# Reading a minibinder interface, mutation by mutation

A lone tryptophan sits among the helices and charged loops of this binding site. It belongs to the target, a 4'-phosphopantetheinyl transferase domain-containing protein from Pseudonocardiaceae. All structures and binding effects described here are computed, not measured.

Target sequence: MRCDVWWASPAPATPRLLALLDENERTRYGNYRREIDQLRFLTGRALIRAVAGQWLGVEPEAVRLDASCYDCGKPHGKPTVVGPGAPEVSISHSGQRVALAIARGAPLGVDVEEIRDAEVTDLARISFSEAERAAFAHVPEPELRAAFFTYWSRKEAVVKTTGKGMSVPMSQFTLTPHDAPPAVTASRTAEVDPAALRMATLDPGDGYRASLAVLTVEDLEVTEQPADDLIRALG

Starting 70-residue minibinder: MSFPAVALEKVALGFVDGELTPNQAKNAFVDIILKHGATEEGVEEVFDAVDFDEVEDLIENVKEEVERLR

Predicted complex (target, then binder):
Amino acid sequence: MRCDVWWASPAPATPRLLALLDENERTRYGNYRREIDQLRFLTGRALIRAVAGQWLGVEPEAVRLDASCYDCGKPHGKPTVVGPGAPEVSISHSGQRVALAIARGAPLGVDVEEIRDAEVTDLARISFSEAERAAFAHVPEPELRAAFFTYWSRKEAVVKTTGKGMSVPMSQFTLTPHDAPPAVTASRTAEVDPAALRMATLDPGDGYRASLAVLTVEDLEVTEQPADDLIRALG
Amino acid sequence: MSFPAVALEKVALGFVDGELTPNQAKNAFVDIILKHGATEEGVEEVFDAVDFDEVEDLIENVKEEVERLR
């Protein structure tokens, strides 16, 4: 199964880039109080349109997104590409990274995490399965924070494939060790089926960890590429 | 950063990005408050950077549910 991953940095808000936003998105953009959040949002929406436009054979301006919340109908939900042959998309951002994953025919999740100062032992105790905590306890101290965010990005990617968010208990499924090929090896929840998931480690650059999960039984063919030139061409 | 702070940030990001519905975010925030030492004020603070109507409703619903269960 082909999966493309695109990497961008938050882009400057040029008039042409802003013109890609629909009316609801422009209102939302204006209601972020910090510029960095505005630029991450704008970059993410521009990236979806540019890349999905290539997949659909249309200009970015012609790509339609549906962000309707299925609880309330208001346009604050997860954006999906509308129309015949629409690809599945997942977007994530952290720090100076915006990630888009795109594929056809399977739900997918991408997650990027900036490696930050955090109480990773406490986080692991609550968020990891018993087997994962045992493996994590053997990680050398200088590597501990990076290993945690490897596990964390993998857990988040898996949860995103379910559409269930935080209602999926992360401690109820087990991943391979952080330095092994990523996979779900066991699960105590029906929401996560090890046999139905394929995973890949992504390369977000220094200071970050990133992971991809796809709800499929097919082997993945993952391509990662920078989107900075693509985004600059739009602005 | 502690677990409650990181967890609140993750729920807030998921809600703002549309990965979580209002009910999912409410239940997650309530759980972090009641079981993991977060506060209603901490929930307000993770939304300081946005001016979204659905956030105001969410915060109110979290406060009401915590009060009911406490």

Each candidate adds binder mutations to the best design so far and is compared with it.

## 1. S2K and D51W

The binder's S2 has no steady target contact, while D51, in another loop, forms a backbone hydrogen bond with target N31 and a salt bridge with R33. What do S2K and D51W do together?

Result: The candidate underperforms badly in silico. K2 stays free, and W51 lies against target R28, N31 and Y32. Losing the salt bridge or adding bulk may hurt, but the two mutations are not separated here.

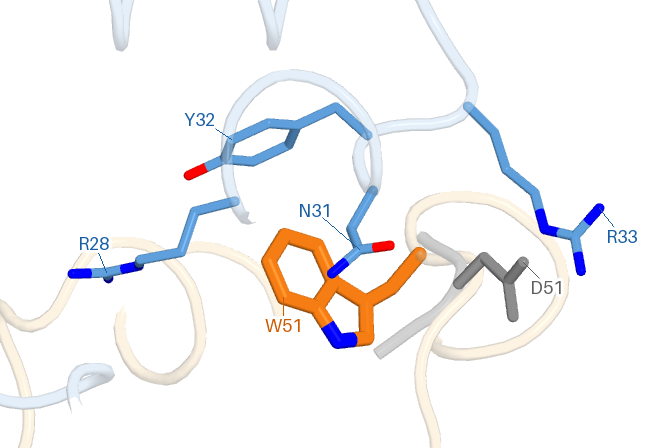
D51W, with the old side chain gray, the new one orange, and target R28, N31, Y32 and R33 blue. Throughout, dashed lines are the polar contacts of just the one model drawn; a bond that most other predictions lack is treated as absent in the text.

## 2. D48W and F52Y

In the same binder loop as D51, the backbone of D48 hydrogen-bonds to target R33, and F52 rests on target R28, N31 and Y32. How do D48W and F52Y fare?

Result: The pair is predicted to be very damaging. No reliable bound structure emerges, so contacts cannot explain why.

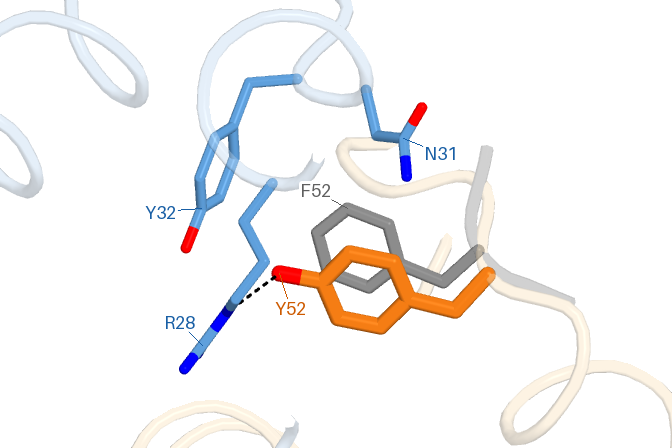
F52Y beside target R28, N31 and Y32.

## 3. V6F

V6, on the binder's first helix, touches target L123. What happens with the larger side chain of V6F?

Result: V6F is predicted to improve binding and is carried forward. The ring keeps target L123 and also reaches F148, F149 and W152, probably filling a hydrophobic pocket that valine is too short to occupy.

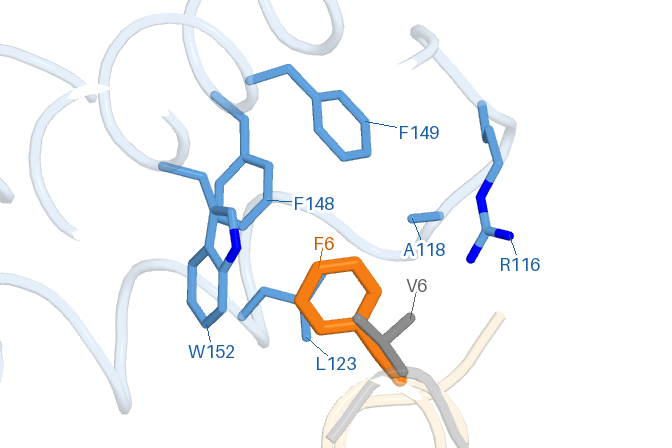
V6F with target L123, F148, F149 and W152.

## 4. D51W

The binder's D51 still lies by target N31 and R33. What does D51W do alone?

Result: It is predicted to impair binding severely. W51 again meets target R28, N31 and Y32, while binder V16 loses target Y32 and binder F6 loses target F148. The bulky indole may gain its contacts by disturbing others.

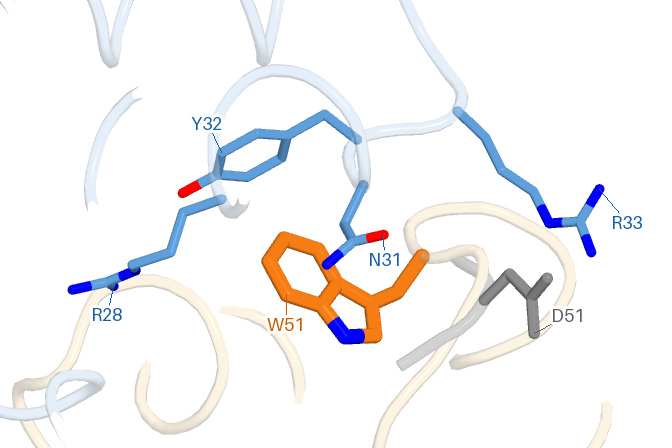
D51W near target R28, N31, Y32 and R33, with the old binder laid onto the new pose.

## 5. M1Y

At the binder's tip, M1 makes backbone hydrogen bonds with target D117 and E119 and touches A118. How does M1Y compare?

Result: M1Y underperforms in silico. Tyrosine keeps those contacts and adds a hydrogen bond to target R116, so the contacts leave the decline unexplained.

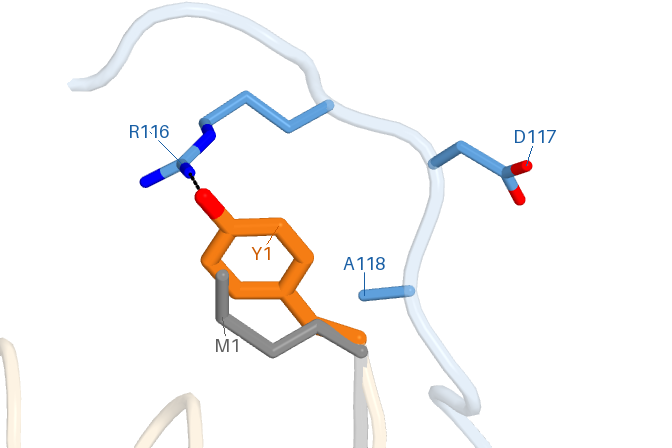
M1Y beside target R116, D117 and A118.

## 6. F3A and A49D

F3, in the binder's first helix, leans on target L123 and I126. Its loop residue A49 pairs backbones with target R33 and touches R34. What follows from F3A with A49D?

Result: This candidate outperforms the best design so far in silico, and both mutations stay. A3 sits against target D122 and L123. D49 gains a salt bridge to target R34, which may outweigh repulsion from nearby D37, though neither mutation can be credited alone.

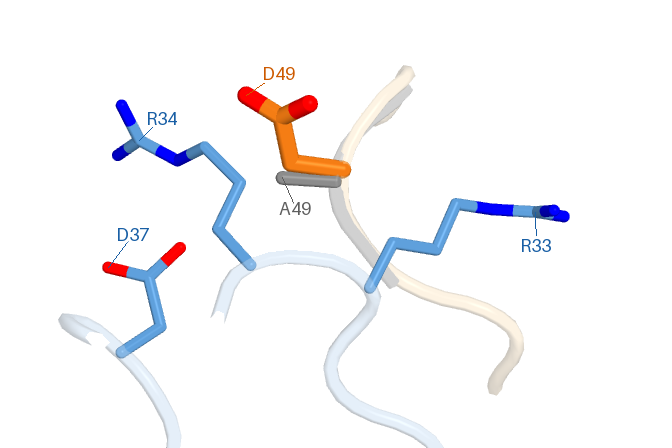
A49D with target R33, R34 and D37.

## 7. E9K and E19L

E9, on the binder's first helix, forms a salt bridge with target R116, and its loop residue E19 lies against target K78 and K160. What is the effect of E9K plus E19L?

Result: A large impairment of binding is predicted. K9 puts positive charge near target R116, and L19 only grazes target K78 and I91. Removing two acids from these basic surroundings is a plausible cause.

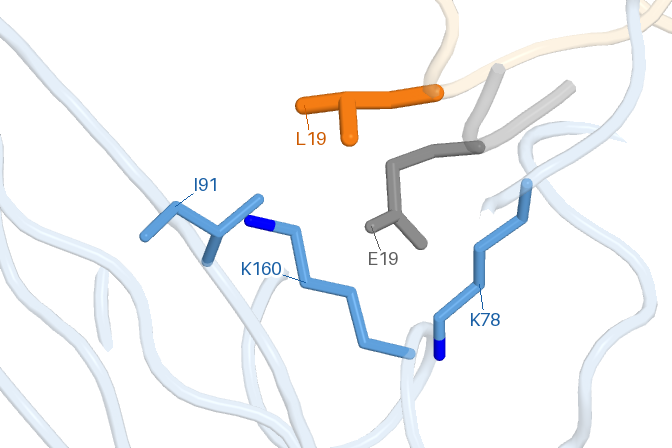
E19L near target K78, I91 and K160.

## 8. F6I and D48T

The binder's F6 contacts target R116, L123, F148, F149 and W152, while its D48 backbone bonds to target R33. Where do F6I and D48T leave the design?

Result: Together they are predicted to be damaging. T48 preserves the backbone bond, but I6 reaches only target A118 and L123. Withdrawal from the aromatic pocket is the likelier cause.

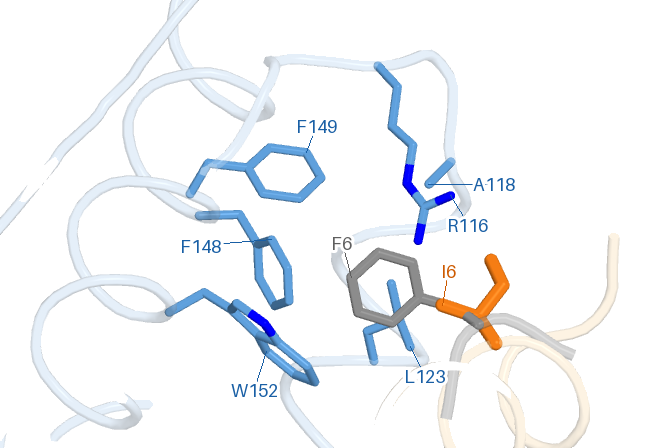
F6I with target A118, L123, F148, F149 and W152.

## 9. A7L and A28V

A7, in the binder's first helix, just brushes target L123, and A28, in its second, makes no lasting contact. What comes of A7L with A28V?

Result: The pair is predicted to be advantageous and is kept. L7 nestles against target L123, I126 and W152, V28 meets target S167, and binder K10 and V11 gain contact with target M166. Fuller packing probably helps, although each mutation's share is unknown.

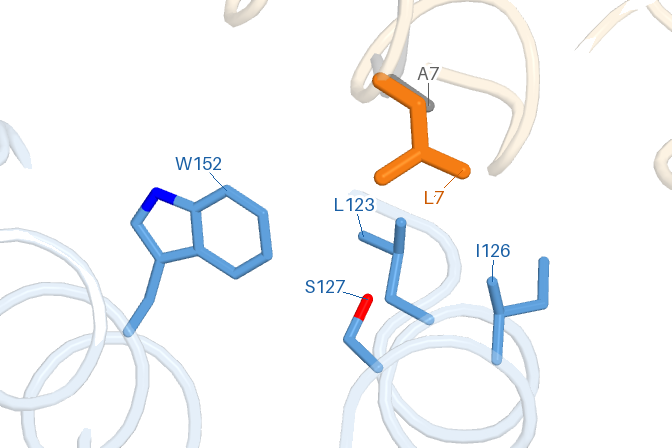
A7L among target L123, I126, S127 and W152.

## 10. F52E

The binder's F52 ring covers target R28, N31 and Y32. Does exchanging it for an acid, F52E, matter?

Result: F52E is predicted to be tolerated, with no clear gain, so F52 stays. E52 touches only target N31, suggesting that the ring's wider contacts are dispensable.

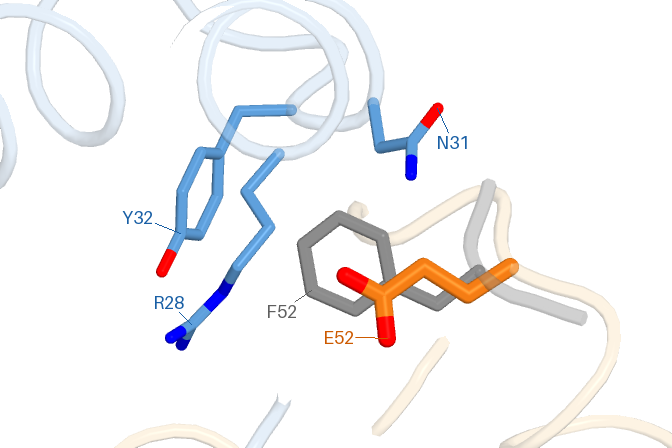
F52E beside target R28, N31 and Y32.

## 11. D49W

Binder D49 has a backbone bond to target R33 and a salt bridge to R34, close to the like-charged D37. What does D49W change?

Result: Performance in silico is about level, and D49 remains. W49 keeps the backbone bond and lies against target Y32, R34 and D37, perhaps making up for the lost salt bridge with packing.

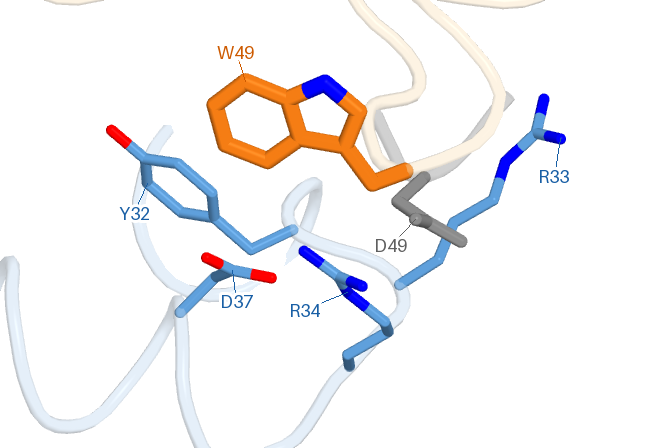
D49W with target Y32, R33, R34 and D37.

## 12. Q24D and F52H

Q24, on the binder's second helix, touches target S167, and binder F52 still rests on target R28, N31 and Y32. How do Q24D and F52H perform?

Result: Predicted binding hardly changes, and neither is adopted. D24 retains target S167, while H52 merely skims target N31, again suggesting that phenylalanine is not essential here.

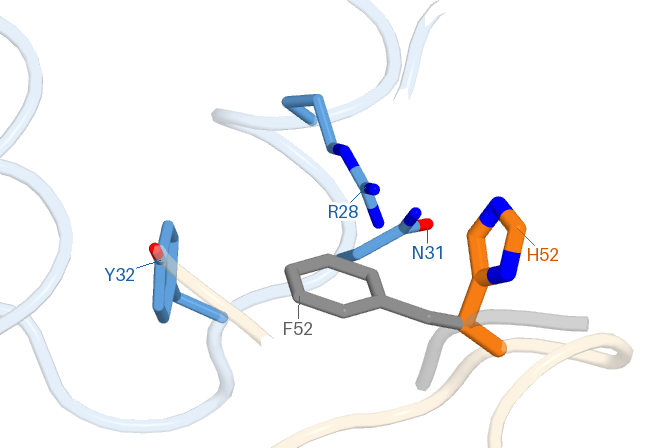
F52H near target R28, N31 and Y32.

## 13. E9K

Binder E9 pairs with target R116. What if E9K alone reverses its charge?

Result: The reversal is predicted to be tolerated, though it is not carried forward. K9 has no stable target contact, so the salt bridge seems optional. This points toward E19L in candidate 7, although the surrounding design has since changed.

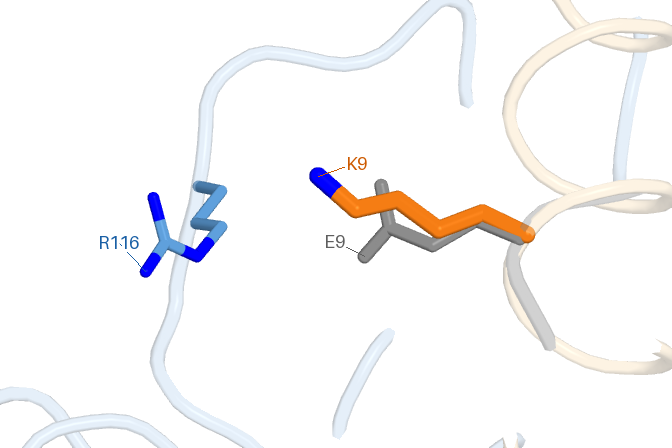
E9K beside target R116.

## 14. V50E

The binder's loop residue V50 sits against target Y32. What does a charge do here, in V50E?

Result: The candidate neither outperforms nor underperforms in silico, so V50 is retained. E50 still touches target Y32, possibly through the nonpolar stem of its side chain.

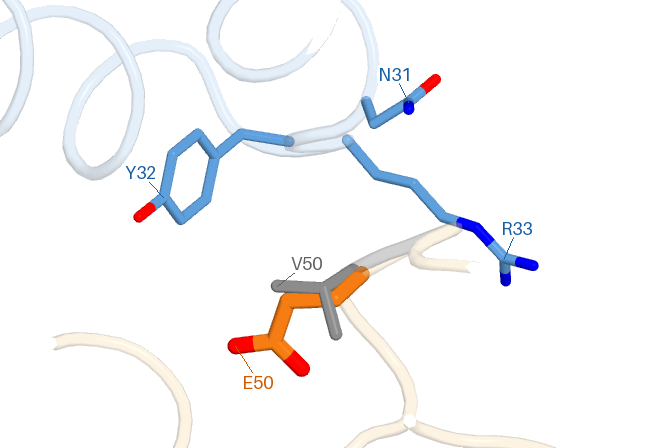
V50E with target N31, Y32 and R33.

## 15. E9L

E9L makes the binder's salt-bridge partner for target R116 hydrophobic. How does the design respond?

Result: E9L is predicted to be highly damaging. L9 scarcely reaches target R116, and hydrogen bonds from binder A3, D17 and D49 to target E119, H93 and R33, respectively, disappear. Since lysine also gives up the salt bridge, that loss is an insufficient explanation. Leucine may instead suit these polar surroundings poorly and shift the pose.

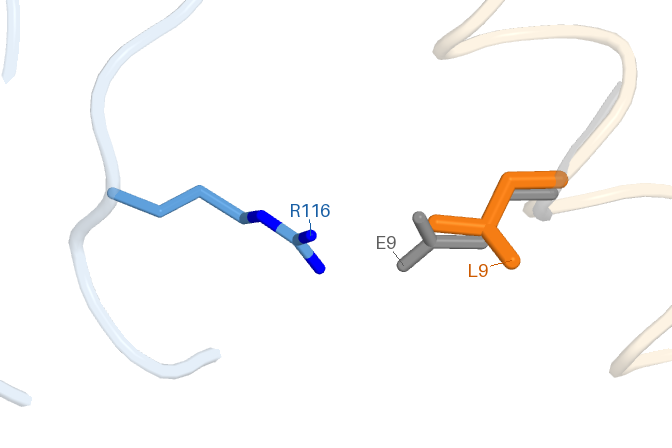
E9L beside target R116.

## 16. E19D and D51R

Binder E19 forms a salt bridge with target K78 and touches K160, while binder D51 pairs backbones with target N31. What do E19D and D51R bring?

Result: The pair is predicted to be neutral and is not kept. D19 lightly touches target K78, K160 and G163 to G165. R51 keeps the backbone bond and adds a hydrogen bond to target G30, despite the like charge of R33. Position 51 apparently needs no acid, so tryptophan's penalty may reflect its rigid bulk.

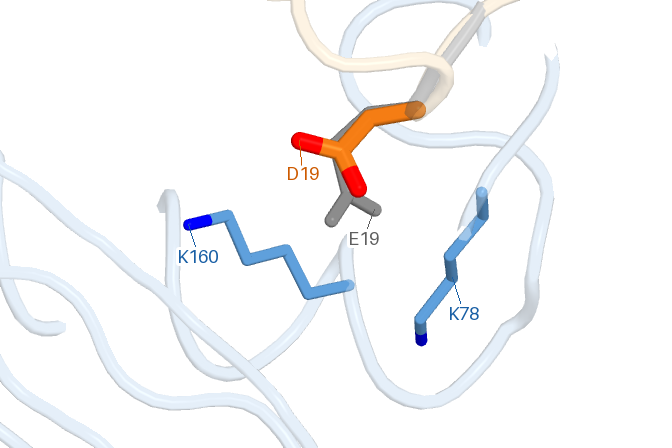
E19D near target K78 and K160.

## What this target wants

The best design overall is candidate 9, carrying F3A, V6F, A7L, A28V and A49D. It far outperforms the start in silico.

Final sequence: MSAPAFLLEKVALGFVDGELTPNQAKNVFVDIILKHGATEEGVEEVFDDVDFDEVEDLIENVKEEVERLR

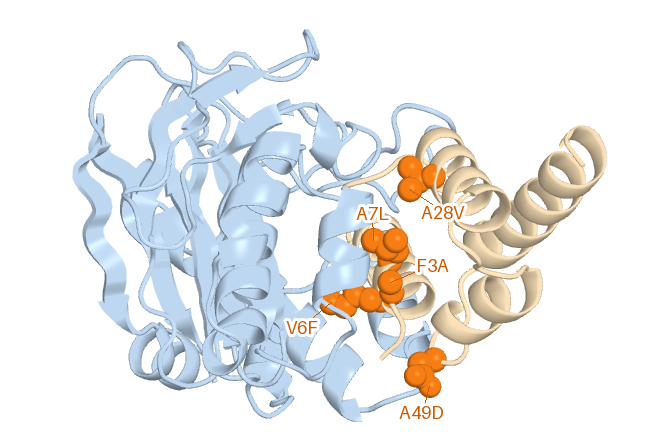
The final complex, with the target pale blue, the binder pale orange and side chains that differ from the start as orange spheres.

The predictions favor a first helix that fills the target's hydrophobic patch around L123, I126, F148, F149 and W152. Phenylalanine at binder position 6 has the clearest support. Leucine at 7 with valine at 28, and alanine at 3 with aspartate at 49, are favored as pairs. Binder K10 and E54 form salt bridges with target E113 and R28, respectively, though neither is varied.

Along target N31 to R34, the binder's loop makes backbone hydrogen bonds and accepts varied side chains at 49, 50 and 52. Elsewhere, the predictions favor a polar residue of either charge at binder position 9 and probably an acid at 19, beside the target's lysines. They disfavor tryptophan at 51, leucine at 9 and tyrosine at 1, along with the combinations D48W with F52Y and F6I with D48T.